# Shaping a nanobody against a bacterial amidohydrolase

The target is an amidohydrolase from a Deltaproteobacteria bacterium, and the binder is a 116-residue nanobody.

Target sequence: MRFFGRRRGRILGFGWSDPNLGIQKAKDEVKRCIDEFGFYGVKLNGAQNDYSIDDPKLRLPLVEEIAKAGKILALHVGADGYERTHPFRVGKIAKRLPELPILMVHMGGASFQDLSGAAIEIAGEHSNLTLIGSAIRSIPILRSIRALGASRVCFGSDTPFELMHVELAKYRALLEGEVMEAEKERILGGNIAWLFRLGP

Starting nanobody: QVQLVESGGGLVQPGGRLRLSCAASGFTVSDAYSQWYRQSPGTERELVAAIYKTLRFGDYGDSVKGRFTISRDNAKTTVYLEMNSLKPEDTATYYCSAWYGGDRYWGRGTQVTVSS

Structure prediction before any mutation:
Amino acid sequence: MRFFGRRRGRILGFGWSDPNLGIQKAKDEVKRCIDEFGFYGVKLNGAQNDYSIDDPKLRLPLVEEIAKAGKILALHVGADGYERTHPFRVGKIAKRLPELPILMVHMGGASFQDLSGAAIEIAGEHSNLTLIGSAIRSIPILRSIRALGASRVCFGSDTPFELMHVELAKYRALLEGEVMEAEKERILGGNIAWLFRLGP
Amino acid sequence: QVQLVESGGGLVQPGGRLRLSCAASGFTVSDAYSQWYRQSPGTERELVAAIYKTLRFGDYGDSVKGRFTISRDNAKTTVYLEMNSLKPEDTATYYCSAWYGGDRYWGRGTQVTVSS
Repeated sequence: MRFFGRRRGRILGFGWSDPNLGIQKAKDEVKRCIDEFGFYGVKLNGAQNDYSIDDPKLRLPLVEEIAKAGKILALHVGADGYERTHPFRVGKIAKRLPELPILMVHMGGASFQDLSGAAIEIAGEHSNLTLIGSAIRSIPILRSIRALGASRVCFGSDTPFELMHVELAKYRALLEGEVMEAEKERILGGNIAWLFRLGP
Repeated sequence: QVQLVESGGGLVQPGGRLRLSCAASGFTVSDAYSQWYRQSPGTERELVAAIYKTLRFGDYGDSVKGRFTISRDNAKTTVYLEMNSLKPEDTATYYCSAWYGGDRYWGRGTQVTVSS
């Protein structure tokens, strides 16, 4: 996965925590990602786990640690996890922690039947939600931009499962004639740079 | 207390139609996200239809697009599923679902059987 933005020439990344290893081990991994590797945020993937992304026992304590550290939360939000990764479950987290930036990775996709409508609706209710348009069909991306504005939608390649340069070409073709040039720049990189508080 | 009560299921011939109702109580339907799911024996529940608060379109499972319509009546606090051109593969228990206050609620389900 490529993260847009530069700061002092470093590559910026997200850590990954698996709460199936127990809550204390998962908390330790979150802390390690932040303290040892300098990551700007943590990605939680509920589709490959037994727990819902809003589970009050195993997920919310981890999310609170990320918020306490002043970092960004990335959540796998897709149709591939059935109810566990449902977009509407993000709403409880967003409401509880309104200053926590939350990236909704895949914006309800990652499966043939997507939940992009739900992703768009819940992002409309919570200003701290941003959609990452990876592993999602093209029309939902345009719908999200029209419903939420260009500042709320970001390019995503789903690397290494997809090729970065191919996904970039897809986005350029998709956005041609559909958004203003400034909006295109925000979608392709500016929004992520702003969220990470990266200067010009 | 939040409650969802489905009605309108039954036995119908292929090509027939049914209208399912989901009477909601304990919340304002216009403040909720409502869906219909269905489940056949030996399968997982699948999304049939969803209605949103601000989007001007509903979402539908691919197998029911063009045949089913979700709607709601805020005054009656009821969500509907209009089912046309029914097929034997539509045989399932149909569940009403709502998201309200960040939580998911389910009805007990109503049986739809499509058989000649």

The target site spans helical surfaces bearing F88, G117, E121 and E125, plus nearby loops. Numbering runs sequentially along each chain, not by an antibody scheme, and mutations are always in the binder. All structures and outcomes here are model predictions, so experiments might disagree.

Each step is compared with the current lead, initially the starting nanobody.

## The aromatic rings of CDR1 and CDR2

Problem: Step 1 makes Y52L and F57I. Y52 touches target F88, G117, A118 and E121 and hydrogen-bonds to A118's backbone; F57 rests against target R143. True or false: binding stays about equal?

Solution: False; predicted binding is far worse, with no reliable pose. Smaller aliphatic side chains may not replace these rings.

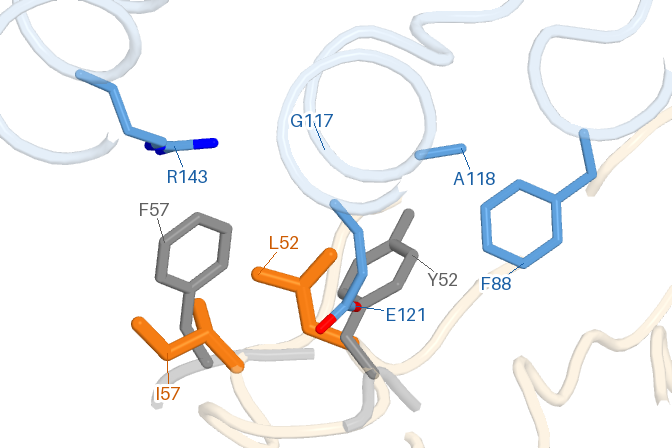
Y52L and F57I near target F88, A118 and R143, with old side chains gray, new ones orange and target residues blue. Each close-up shows one of several predicted models, with close polar atoms joined by dashes; the text counts only contacts that most of the models share.

Problem: Step 2 pairs Y33I with Y52S. Y33 touches target F88, E121 and E125, hydrogen-bonding to E125, while Y52 bonds to target A118. Is binding tighter or looser?

Solution: Far looser, the model predicts. No convincing complex forms, perhaps because both rings are gone.

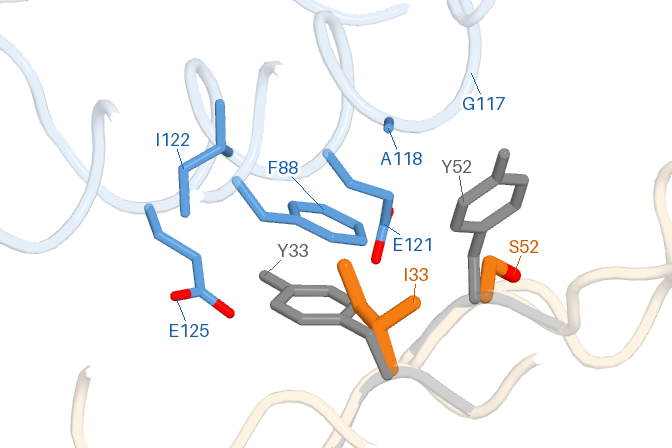
Y33I and Y52S overlaid on the earlier pose, near target F88, E121 and E125.

## Around the target's glutamates

Problem: Step 3 makes K53N and R104E. K53 forms a salt bridge with target E125, and R104 with target E83. Does affinity go up or down?

Solution: Up, by prediction, and this becomes the current lead. N53 loses its bridge but keeps a backbone hydrogen bond to target E121, while E104 pairs with target R89. Binder Q35 and D62 gain bonds to target H86 and R137, respectively. These gains plausibly outweigh binder D59 approaching the similarly charged target D114, though neither mutation earns sole credit.

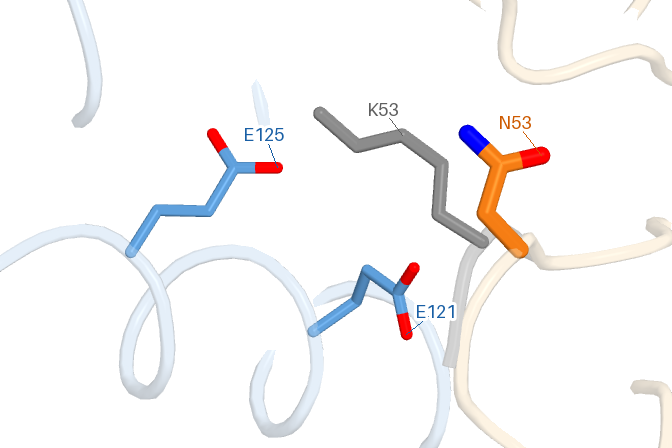
K53N beside target E121 and E125.

Problem: In step 4, consider Y33M with L55Y. Y33 still hydrogen-bonds to target E125, and L55 lies against target G117, I120 and E121. Is binding raised, lowered or preserved?

Solution: Predicted binding drops sharply. M33 touches target F88 and E121 but loses the hydrogen bond; Y55 trades target I120 and E121 for R143. Either loss could matter.

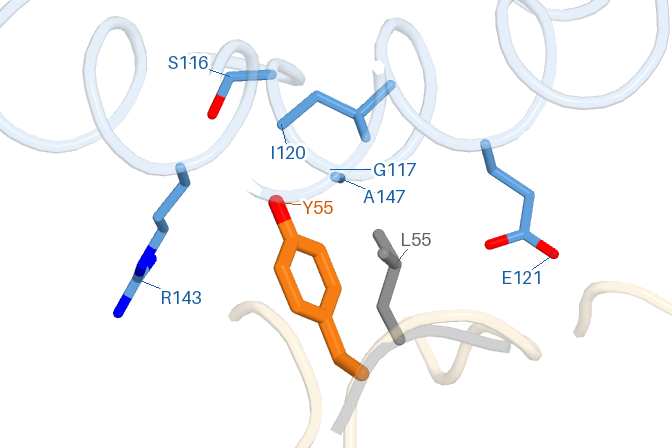
L55Y among target G117, I120, E121 and R143.

Problem: Step 5 combines Y33M with N53R. Y33 bonds to target E125, and N53's backbone to target E121. True or false: this outperforms the current lead?

Solution: True, in the model, and both mutations carry forward. M33 sits against target H86 and F88, while R53 lies along target F88 and bridges both E121 and E125. Arginine's long stem and broad charged tip probably suit a ring flanked by acids, although the mutations act together.

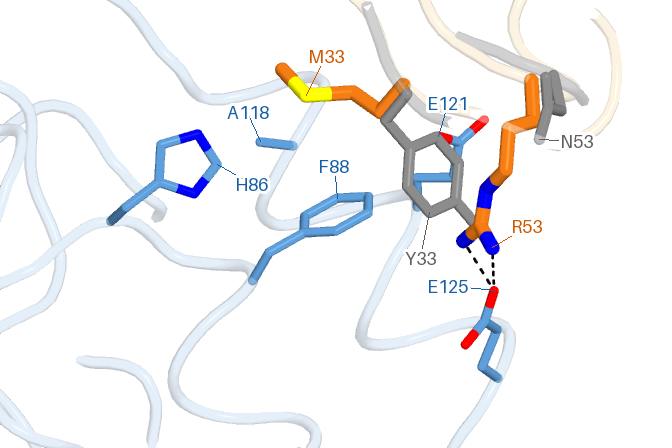
Y33M and N53R near target H86, F88, E121 and E125.

Problem: Step 6 makes Y52W and R53G, replacing the tyrosine at target A118 and the arginine bridging target E121 and E125. Claim: binding is about equal. True or false?

Solution: False; computed binding is far worse, without a dependable pose. Tryptophan may crowd the site, and glycine cannot form those bridges.

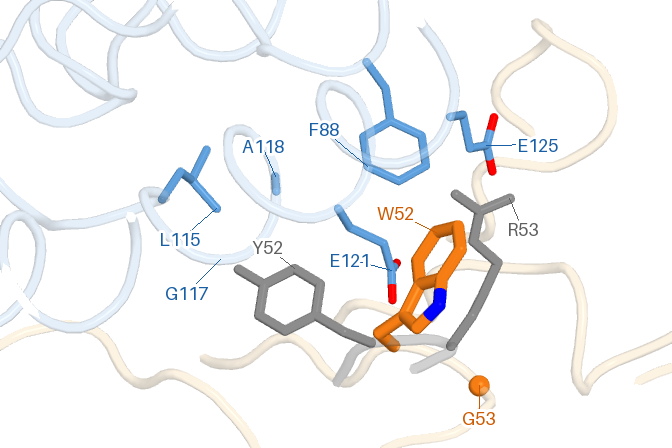
Y52W and R53G overlaid on the earlier pose, near target A118, E121 and E125.

## CDR2 along target G117

Problem: Step 7 tries L55F and F57Y. Both old residues touch target G117; L55 also meets target I120, and F57 target R143. Tighter or looser?

Solution: Looser, by prediction. F55 adds contact with target E121, but Y57 leaves G117, and binder Y52, D59 and D103 lose polar bonds. The extra bulk may shift the nanobody.

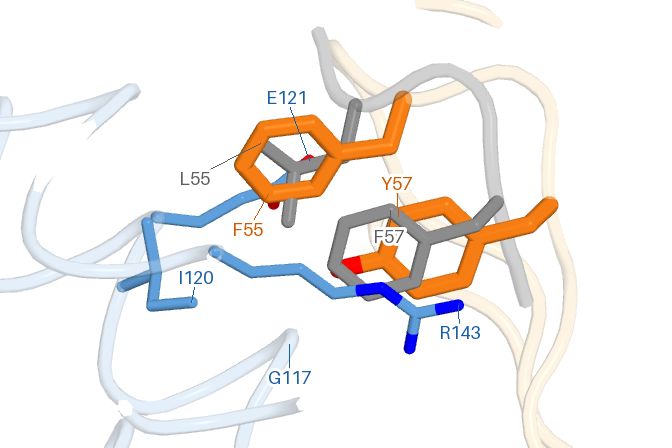
L55F and F57Y near target G117, I120 and R143.

Problem: Step 8 makes R53W and D59N. R53 bridges two target glutamates; D59 touches target D114 and hydrogen-bonds to target G117's backbone. Which way does affinity move?

Solution: Far down, says the model, which finds no settled pose. Losing arginine's charge may outweigh any repulsion relieved at target D114.

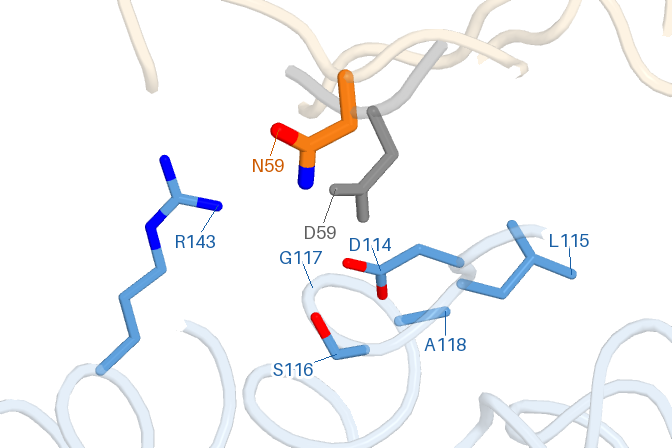
D59N overlaid on the earlier pose, near target D114 and G117.

Problem: For step 9, consider Y52E and T54S. Y52 touches target E121, and T54 hydrogen-bonds to it through both backbone and side chain. Does binding rise, fall or hold?

Solution: Modelled binding falls steeply, leaving no credible pose. A new acid beside target E121 is plausibly repelled.

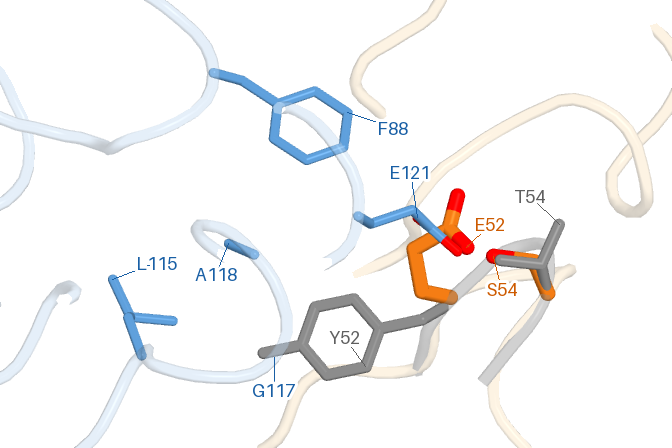
Y52E and T54S overlaid on the earlier pose, near target A118 and E121.

Problem: Step 10 brings Y52K and F57H, replacing rings against target A118 and R143, respectively. True or false: this beats the current lead?

Solution: False; predicted binding is far weaker, and placement is uncertain. Positive charge near target E121 apparently cannot compensate for the altered packing.

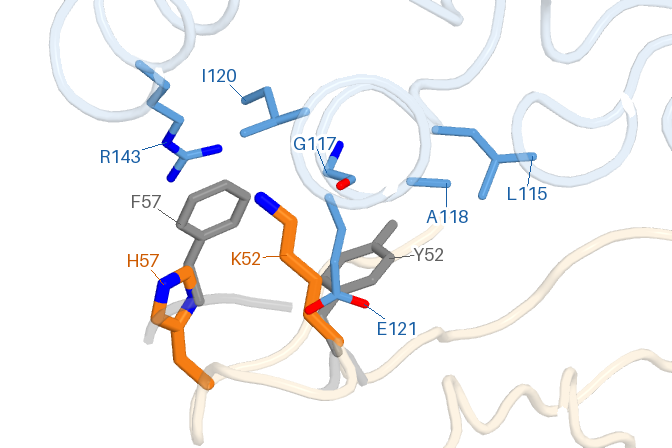
Y52K and F57H overlaid on the earlier pose, near target E121 and R143.

Problem: Step 11 makes Y52D and D59H. The old residues hydrogen-bond to the target backbone at A118 and G117. Is it true that binding stays level?

Solution: No; computed binding is far worse. No trustworthy pose emerges, possibly because both backbone anchors are disturbed.

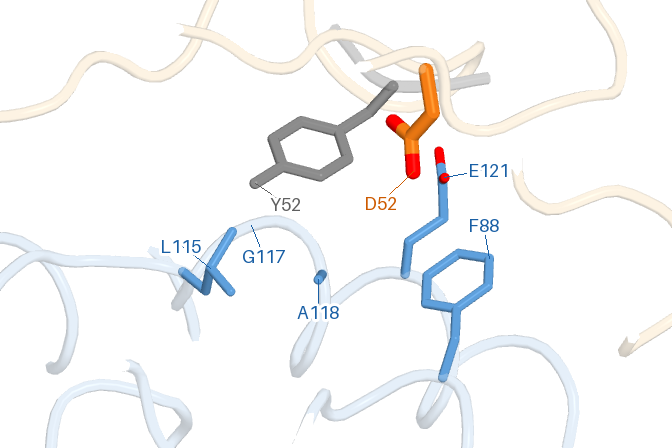
Y52D overlaid on the earlier pose, near target G117, A118 and E121.

## From target H86 and K92 across to R143

Problem: Step 12 tries M33Y and R53K. M33 touches target H86 and F88; R53 touches F88 and bridges target E121 and E125. Is the grip tighter or looser?

Solution: Much looser, by prediction. Y33 adds contact with target A118, but K53 loses the F88 packing and E121 bridge, and binder D59 loses its hydrogen bond. Positive charge alone seems insufficient here.

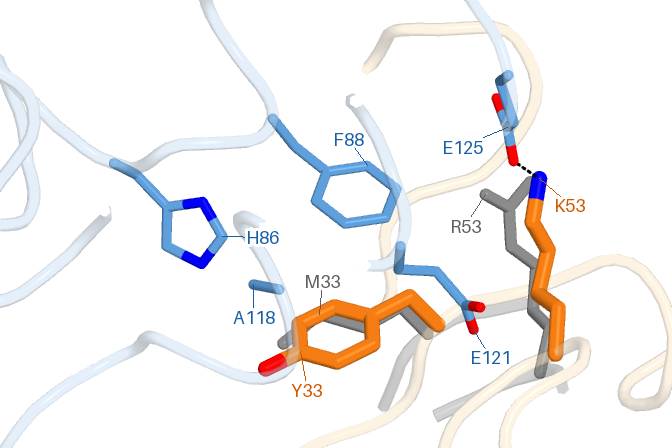
M33Y and R53K near target H86, F88, E121 and E125.

Problem: Step 13 makes S34L and E104R. S34 has no lasting target contact, while E104 pairs with target R89. Does affinity climb or fall?

Solution: Predicted affinity falls a long way. R104 pairs with target E83, L34 stays uninvolved, and binder M33 and Q35 lose target H86. The switched bridge or leucine's bulk could be displacing this edge.

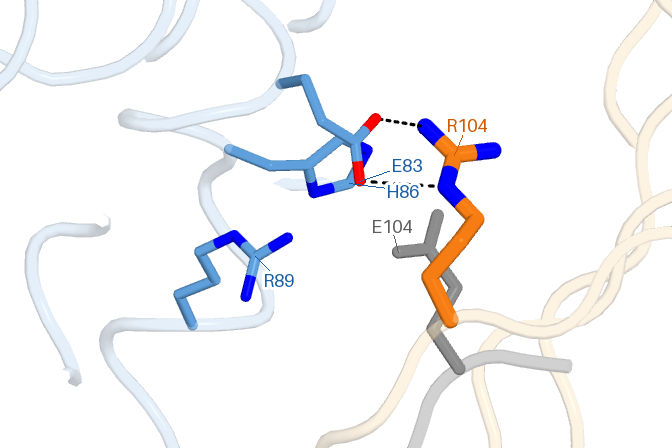
E104R near target E83, H86 and R89.

Problem: In step 14, consider Y52H and D103P. Y52 bonds to target A118, and D103 forms a salt bridge with target K92. Is binding raised, lowered or preserved?

Solution: Greatly lowered in the model, with no clear pose. Histidine may lack tyrosine's reach, while proline removes a charge and may bend CDR3.

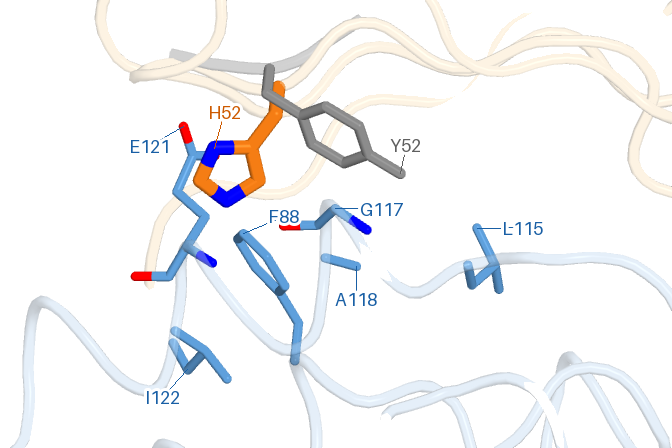
Y52H overlaid on the earlier pose, near target F88, A118 and E121.

Problem: Step 15 combines D59F and D103Q. D59 bonds to target G117 beside D114, and D103 pairs with target K92. True or false: this outperforms the current lead?

Solution: False; expected binding is far poorer. F59 touches target Q113, D114 and L115 without the G117 bond, Q103 makes no lasting contact, and binder Y52 loses its hydrogen bond. New packing apparently cannot repay those losses.

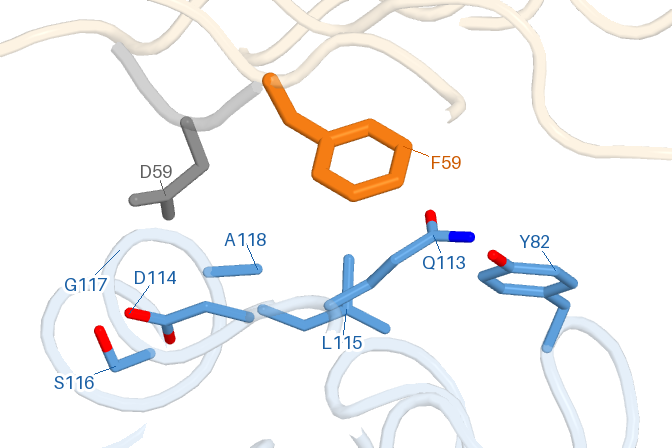
D59F near target Q113, D114, L115 and G117.

Problem: Step 16 makes Y52L and D103P, changing the partners of target A118 and K92. Claim: this ties with the current lead. True or false?

Solution: False; predicted binding is far worse, and docking is unreliable. Neither replacement can make its predecessor's polar bond, a likely cause.

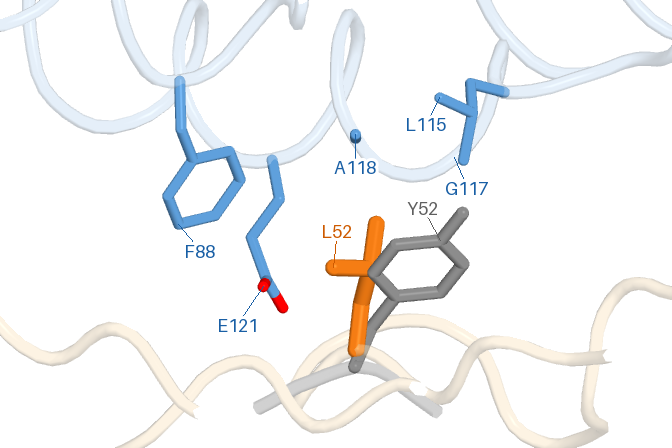
Y52L overlaid on the earlier pose, near target G117, A118 and E121.

Problem: Step 17 tries L55G and F57Y. L55 touches target G117 and I120, and F57 target G117 and R143. Does binding tighten or loosen?

Solution: Computed binding loosens greatly, with no well-defined complex. Glycine removes hydrophobic surface and may make CDR2 too flexible.

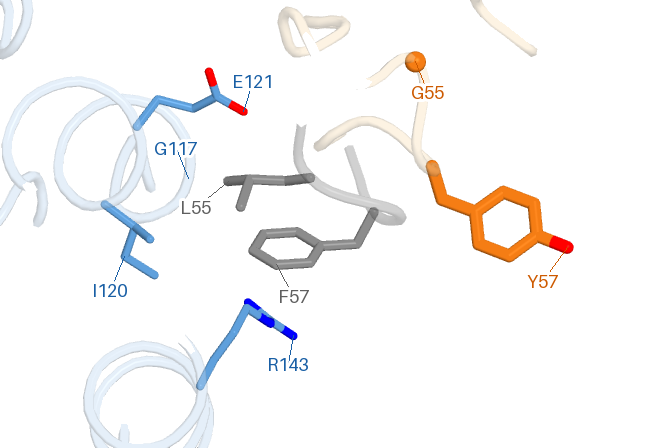
L55G and F57Y near target G117, I120 and R143.

## What this target wants

The best design comes from step 5 and differs from the start by Y33M, K53R and R104E. Its predicted binding is far better than the start's, with moderate confidence in the interface.

Final nanobody: QVQLVESGGGLVQPGGRLRLSCAASGFTVSDAMSQWYRQSPGTERELVAAIYRTLRFGDYGDSVKGRFTISRDNAKTTVYLEMNSLKPEDTATYYCSAWYGGDEYWGRGTQVTVSS

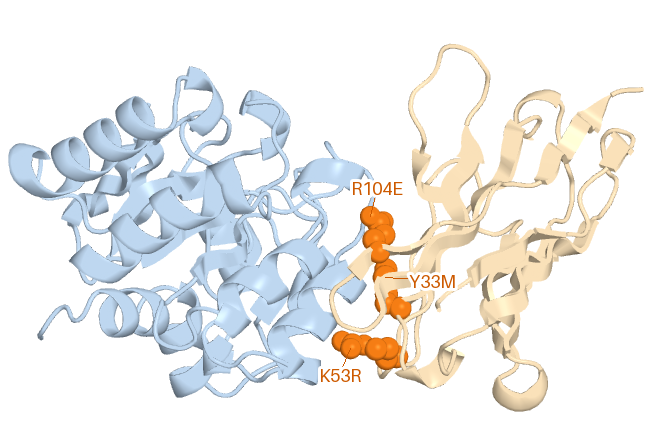
The final complex, with the target pale blue, the binder pale orange and side chains that differ from the start as orange spheres.

The predictions favor binder Y52 lying against target G117, A118 and E121 and hydrogen-bonding to the backbone. Every variant replacing it loses a reliable pose, though each carries a second mutation. They also favor binder M33 and R53 together around target F88, with arginine bridging target E121 and E125. Binder T54 adds hydrogen bonds to E121, and binder W99, never mutated, covers target H86, F88 and R89.

At the edges, the favored binder has hydrophobic L55 and F57 against target I120 and R143, and acidic D103 and E104 facing target K92 and R89. It keeps D59 bonded to target G117 despite the like charge nearby.

The modelled results argue against replacing binder Y52, enlarging or stripping away L55, and giving up the CDR3 acids. Because every step changes two residues, these position-level lessons remain inferences.